# Side-chain choices in a minibinder for a NADAR domain protein

The target is a bacterial NADAR domain-containing protein, possibly just one domain of it.

Target sequence: MAIYFYSTREEPYGCFSNFSSHGFKVDGKWWPTSEHYFQAQKFAGTEHELVILKAQTPKMAAEFGRDRRRPLRSDWEEVKDEIMLQAVLHKFKTHIALKELLLATGDEEIIEDAPGDYYWGIGRDGSGRNQLGITLMQVRSLLRQSDTDK

Starting 70-residue minibinder: DEEEVDSGYAKMSDEDKDLFVSFMLENIRANLKGDFKRVQEIIDSPEFQKLKKKYPKLFTKKFLNFFMEQ

A model of the two together, with the target as the first chain:
């Protein structure tokens, strides 16, 4: 049976959303959400990274990140899945309750039911790639393996 | 992805978006230098005040405190 999530207000899996207020620290910077981190890495090493860090909301961070008038890193399409993996990994390692919830999903399929997103979610008609769900399941496997290796 | 109250940023003209981002950049640069006087000059500028009046939902108390304190 599959686990569907989308809105941060849903229980118990709304916290799987990149918009969830579960921040984390990377290299001395506190990122308010995984969405802030992900969007900022499009402009890593520039002042625009810091603009996105300071965005008031994850929605504003996403709007900044989609603005084509900023110089997107040339390798973005090659690295974006790994960057999302790092964002989700940091988030779930930082918050023990989130790690426990993710591990408790066992081997269930995890699906972002995002009607407007066919890459990260499944889109309106369910045909999307569900890349965020795939990433969550990858992090689940990595965290499970880390616990058993100890 | 659209689970927050709409700030109105996406609806701004491209020109106004550029101005808003330029203020954020100037604020970041001023903070790196510890130049609090420059931060106050930005907020008091006619261009900042015009943008604030035009987009009141974007210029929340929380956002303005960001400029004033950091």
């Amino acid at each position: 049976m599959a686990i569907y999530f989308y809105s941060t207000r849903e229980e118990p899996y709304g916290c799987f959303s990149n918009f969830s207020s579960h921040g984390f620290k990377v290299d001395g910077k506190w990122w308010p959400t995984s969405e802030h981190y992900f969007q900022a890495q499009k402009f890593a090493g520039t002042e625009h990274e810091l603009v996105i860090l300071k965005a008031q909301t994850p929605k504003m961070a996403a709007e900044f990140g989609r603005d084509r008038r900023r110089p997107l890193r040339s390798d973005w399409e090659e690295v974006k899945d790994e960057i999302m993996l790092q964002a989700v990994l940091h988030k779930f390692k930082t918050h023990i309750a989130l790690k426990e919830l993710l591990l408790a999903t066992g081997d269930e399929e995890i699906i972002e039911d995002a009607p407007g997103d066919y890459y990260w979610g499944i889109g309106r008609d369910g045909s999307g790639r569900n890349q965020l769900g795939i990433t969550l399941m990858q992090v689940r496997s990595l965290l499970r393996q880390s616990d058993t290796d100890k | 992805d659209e689970e927050e109250v709409d700030s109105g940023y996406a609806k701004m003209s491209d020109e106004d978006k550029d101005l808003f981002v330029s203020f954020m950049l100037e604020n970041i640069r001023a903070n790196l230098k510890g130049d609090f006087k420059r931060v106050q000059e930005i907020i008091d500028s006619p261009e900042f005040q015009k943008l604030k009046k035009k987009y009141p939902k974007l210029f929340t108390k929380k956002f303005l405190n960001f400029f004033m304190e950091q």

The site centers on target residues E47 to R70, where hydrophobic L50, V51, M60 and F64 lie in helices and polar Q56, T57, R69 and R70 lie in loops.

All structures and effects come from comparing computed models, not from measurements. Each mutant is judged against its parent, the best design so far. Substitutions always refer to the binder.

## Contacts around target Q56 and R69

Problem: What does F20Y do in helix 2?

Solution: It is predicted to be harmless, and the parent stays. The ring still meets target F64 and adds M60, while binder Y20 and T60 both gain hydrogen bonds to target Q56. These additions bring no clear benefit.

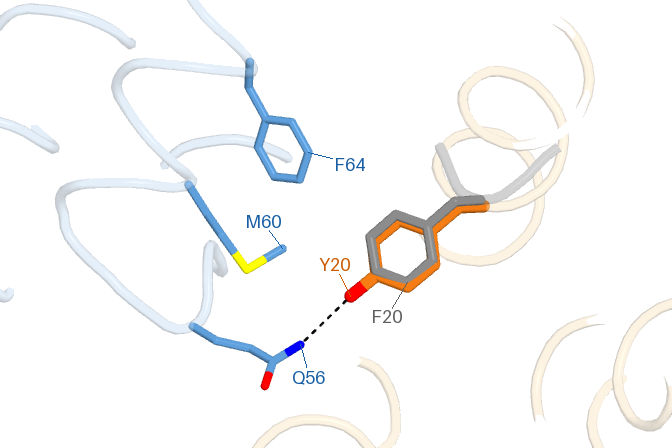
F20Y beside target Q56, M60 and F64, with the old side chain gray, the new one orange and target residues blue. Only one of the repeated predictions is pictured each time, with dashes for its possible hydrogen bonds; some don't hold up in repeat predictions, and the text doesn't count them.

Problem: How does E4H+F66I fare, in helices 1 and 5?

Solution: Predicted affinity holds level, so neither substitution is kept. H4 rests against target F19, and I66 touches target Q56 as well as K54. Binder T60 and K62 gain hydrogen bonds to that glutamine while binder F63 leaves it, perhaps an even trade.

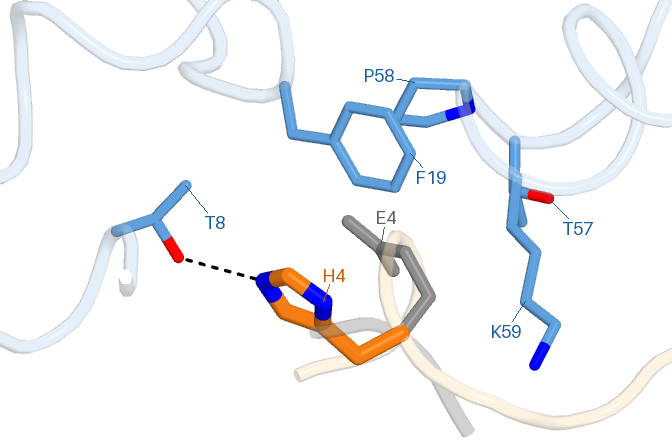
E4H with target F19, T57, P58 and K59.

Problem: What follows from D18N in helix 2?

Solution: It is expected to hurt and is dropped. Neutral asparagine still hydrogen-bonds to target R69, but the salt bridge is gone, suggesting that the negative charge matters.

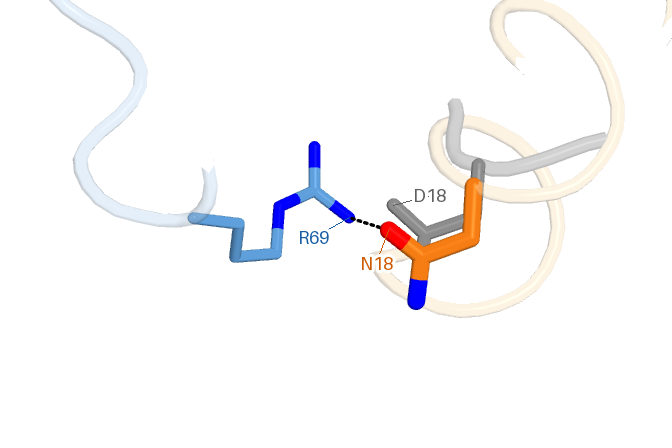
D18N next to target R69.

## Along helix 1

Problem: What happens with A10E?

Solution: Little change is predicted, and A10 stays. Like alanine, glutamate touches target E63. Its new salt bridge to target R66 may be offset by repulsion from that acidic neighbor.

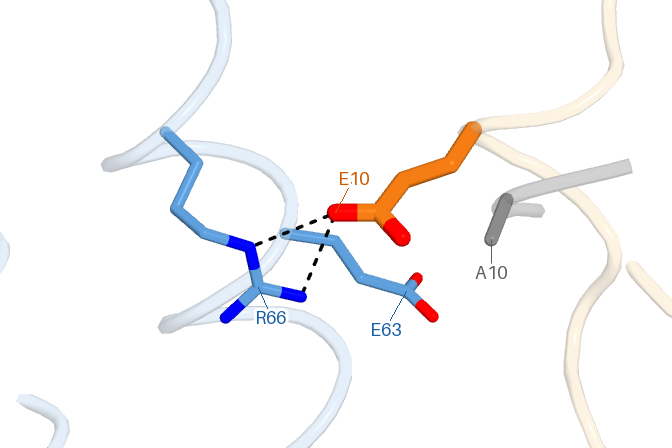
A10E with target E63 and R66.

Problem: Does E4D make a difference?

Solution: It is expected neither to help nor to hurt, and is not kept. Glutamate only grazes target F19 and K59, whereas the shorter aspartate leans on K59 with the same charge.

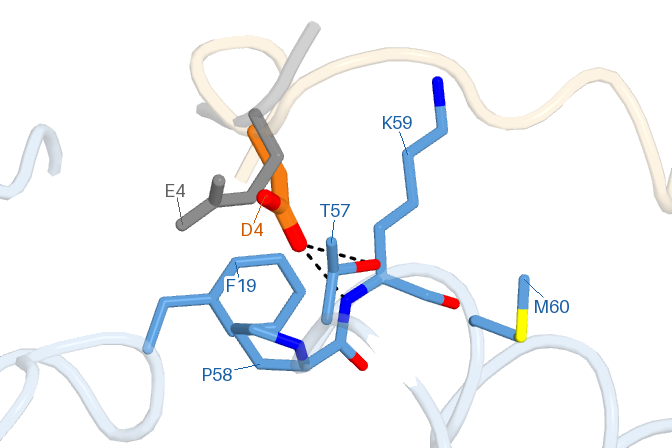
E4D near target F19, K59 and M60.

Problem: What is the effect of Y9T?

Solution: It is predicted to destabilize the complex severely, so Y9 remains. Tyrosine lies against target E63 and F64, a surface that threonine is probably too small to cover. The mutant cannot be placed reliably, leaving its contacts unknown.

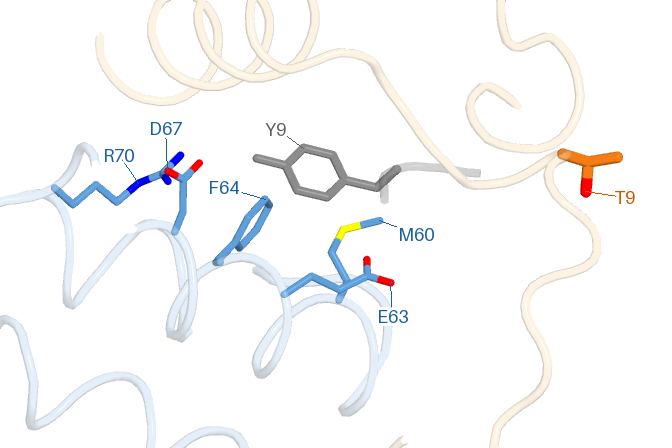
Y9T overlaid on the parent's pose, near target M60, E63 and F64.

## Helix 5 and target K54

Problem: How does the complex respond to F66S?

Solution: Predicted affinity increases, and this mutant becomes the parent. Phenylalanine presses against target K54, while small, polar serine hardly reaches it. The contacts do not explain the gain.

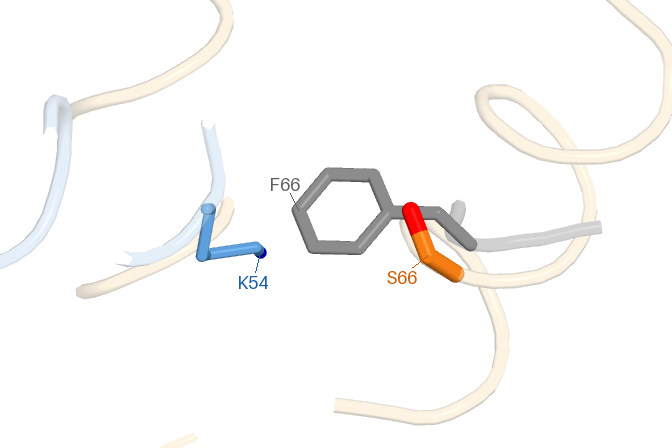
F66S beside target K54.

## Helix 2 and the binder's loop

Problem: What comes of K17W+V21E in helix 2?

Solution: The pair is predicted to be harmful and is discarded. W17 replaces a positive charge near target R69 with packing against target M60, E63 and F64. Valine touches target R70, whereas E21 forms salt bridges to target R69 and R70 but approaches acidic D67. The binder shifts, and its Y9 loses target F64 and D67. That may outweigh the gains, though neither substitution can be blamed alone.

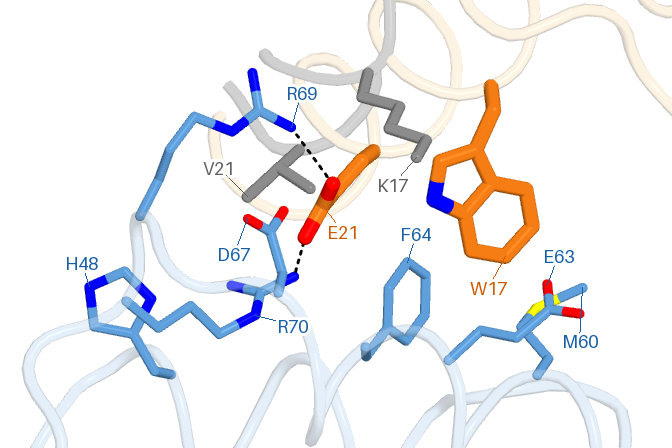
K17W+V21E among target M60, E63, F64, D67, R69 and R70.

Problem: What does L58W do in the loop?

Solution: Predicted affinity decreases, and the parent is retained. Tryptophan lies on target M60, but the position's backbone hydrogen bond to target Q56 disappears, and binder M24 leaves target F64. The bulky ring may displace the loop.

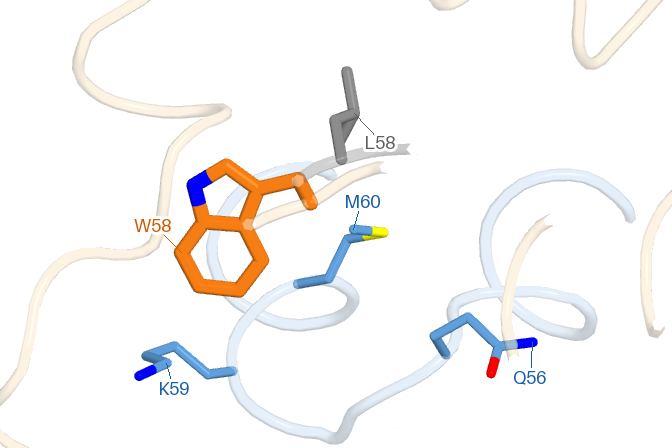
L58W with target Q56, K59 and M60.

## Across helices 1 to 3

Problem: How does S7E in helix 1 compare?

Solution: It is predicted to stabilize the complex greatly and is carried forward. Serine brushes target M60 and E63, while glutamate has no lasting partner, so the benefit seems indirect. In a shifted pose, binder E2 and D6 engage target T57 and binder V5 meets target Q56. Hydrogen bonds to target D67 and R69 are given up.

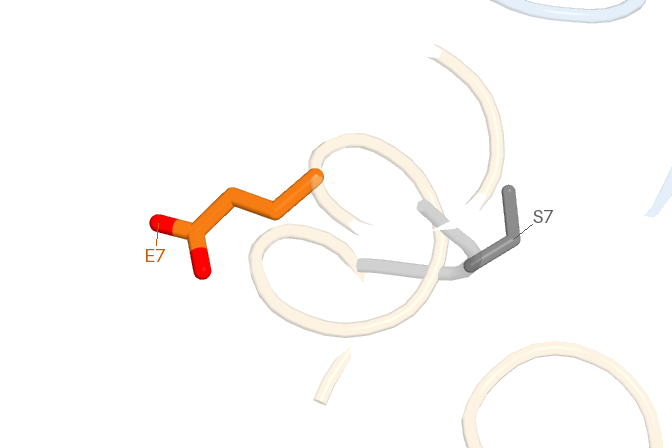
S7E, with the earlier binder overlaid on the mutant's pose and no target residue near enough to draw.

Problem: What about V21T+K37A?

Solution: The pair is predicted to be harmless but is not adopted. Threonine, shaped much like valine, preserves the contact with target F64. Binder position 37, in helix 3, has no consistent target contact either way.

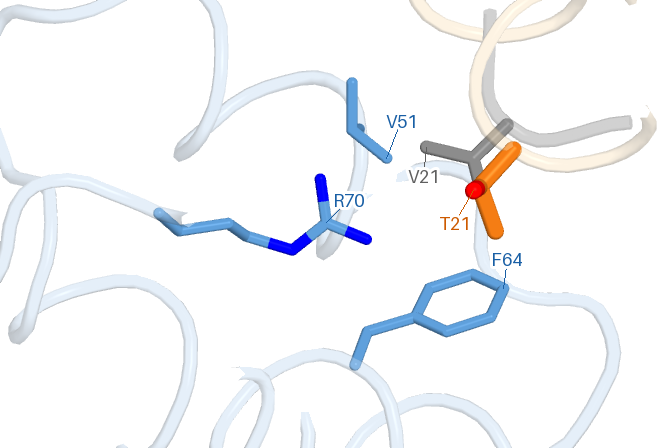
V21T near target V51, F64 and R70.

## Around target Q56 and E63

Problem: What results from K17H+L58Q?

Solution: Predicted affinity falls sharply, and both are rejected. In the parent, K17 skims target E63 and the L58 backbone hydrogen-bonds to target Q56. The mutant has no trustworthy modelled arrangement, and the two effects cannot be separated.

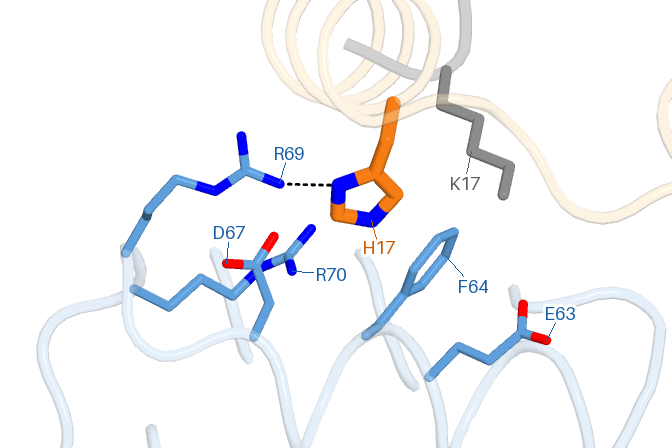
K17H with target E63, F64, D67, R69 and R70.

Problem: How does F20Y+L58V perform?

Solution: The pair is expected to help, giving a new parent. Where F20 makes only glancing contacts, Y20 hydrogen-bonds to target Q56 and rests on M60. V58 preserves the backbone bond to that glutamine, binder T60 adds another hydrogen bond to it, and binder K17 gains a salt bridge to target E63. F20Y alone is neutral in an earlier parent and L58V is untested alone, so the credit belongs to the pair.

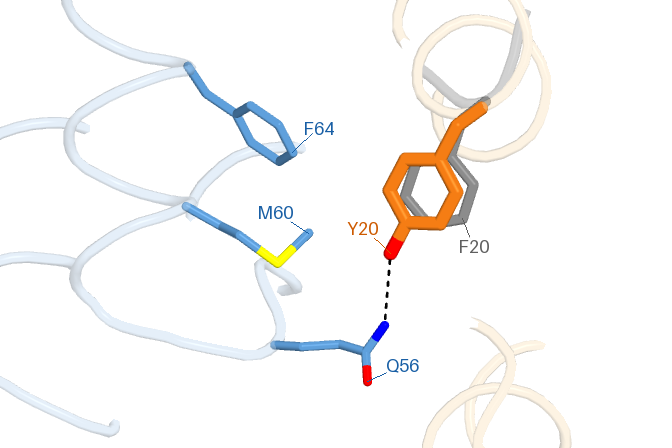
F20Y alongside target Q56, M60 and F64.

Problem: What does V58T change?

Solution: It is predicted to be very harmful, so V58 stays. Threonine scarcely reaches target M60, and the backbone bond to target Q56 is lost. The binder moves, gaining contacts with target E63, D67 and R69, while helix 1 loses contacts with target R9, Q56 and T57. Since the two residues are similar in size, added polarity is a plausible cause.

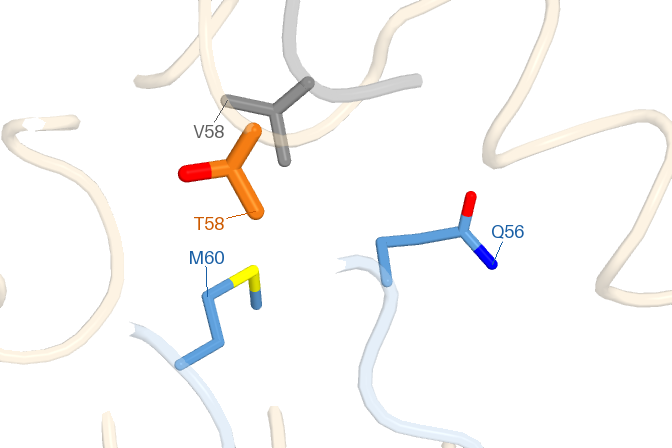
V58T beside target Q56 and M60.

## Along helices 1 and 2

Problem: Does L25I in helix 2 matter?

Solution: Predicted affinity is essentially unchanged, and L25 remains. Leucine sits against target E47, H48 and V51, which isoleucine only grazes. This patch apparently tolerates looser packing.

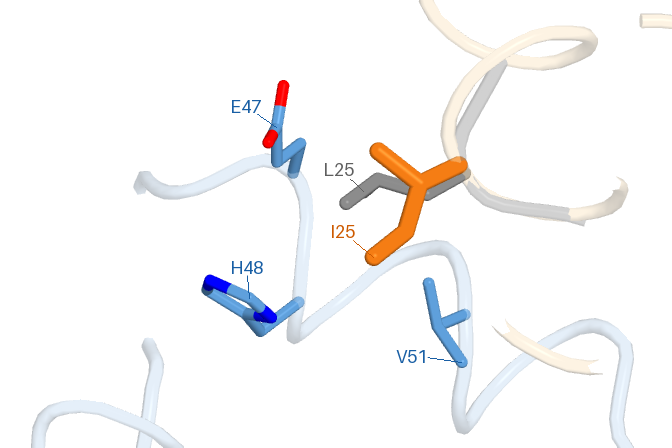
L25I facing target E47, H48 and V51.

Problem: What effect has E2Y in helix 1?

Solution: It is predicted to be neutral and is set aside. Tyrosine keeps the contact with target T57 and adds P58. Possibly offsetting this, binder R29 loses its packing against target E47, and binder T60 its hydrogen bond to target Q56.

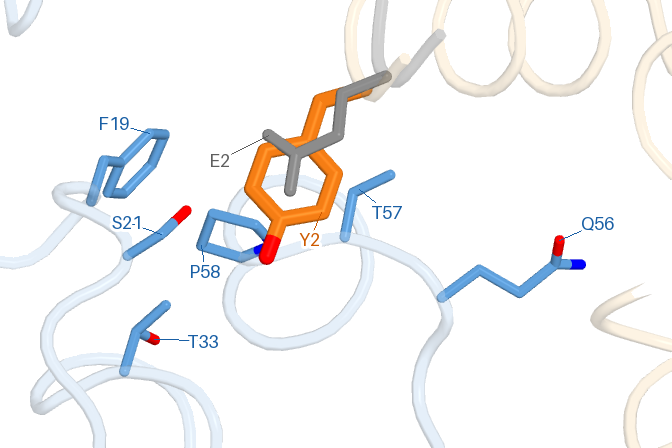
E2Y near target Q56, T57 and P58.

Problem: What happens when E15K reverses a charge in helix 2?

Solution: No real change in affinity is expected, and the parent stands. Neither side chain engages the target steadily. Binder D18 comes near the like charge of target D67, at no evident cost.

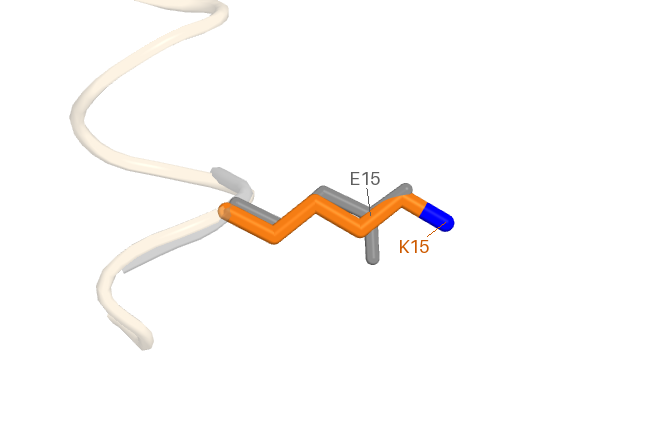
E15K, with no target residue close enough to show.

## The whole interface

The best design carries S7E+F20Y+L58V+F66S, and its predicted affinity is far above that of the starting design.

Final sequence: DEEEVDEGYAKMSDEDKDLYVSFMLENIRANLKGDFKRVQEIIDSPEFQKLKKKYPKVFTKKFLNSFMEQ

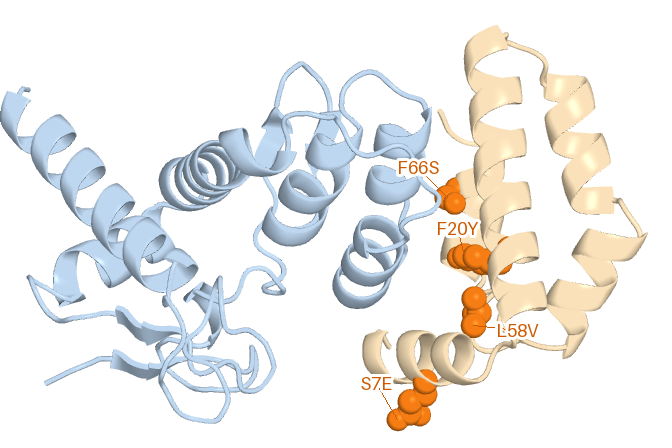
The final complex, with the target pale blue, the binder pale orange and side chains that differ from the start as orange spheres.

The predictions favor a hydrophobic face over target L50, V51, M60 and F64, supplied by binder Y9, Y20, V21, M24, L25, I28 and L32. The large ring at position 9 appears especially important, while positions 21 and 25 tolerate similarly sized replacements. Positions 24, 28 and 32 are untested.

Around that face, the models favor an acid at binder position 18 for target R69, and Y20 together with V58, which join binder T60 in hydrogen-bonding to target Q56. They also prefer serine at binder position 66 and glutamate at 7, the latter accompanying a pose that sets helix 1 against target T57.

They argue against threonine at binder position 9, neutral asparagine at 18, bulky tryptophan or polar threonine at 58, and the pairs K17W+V21E and K17H+L58Q.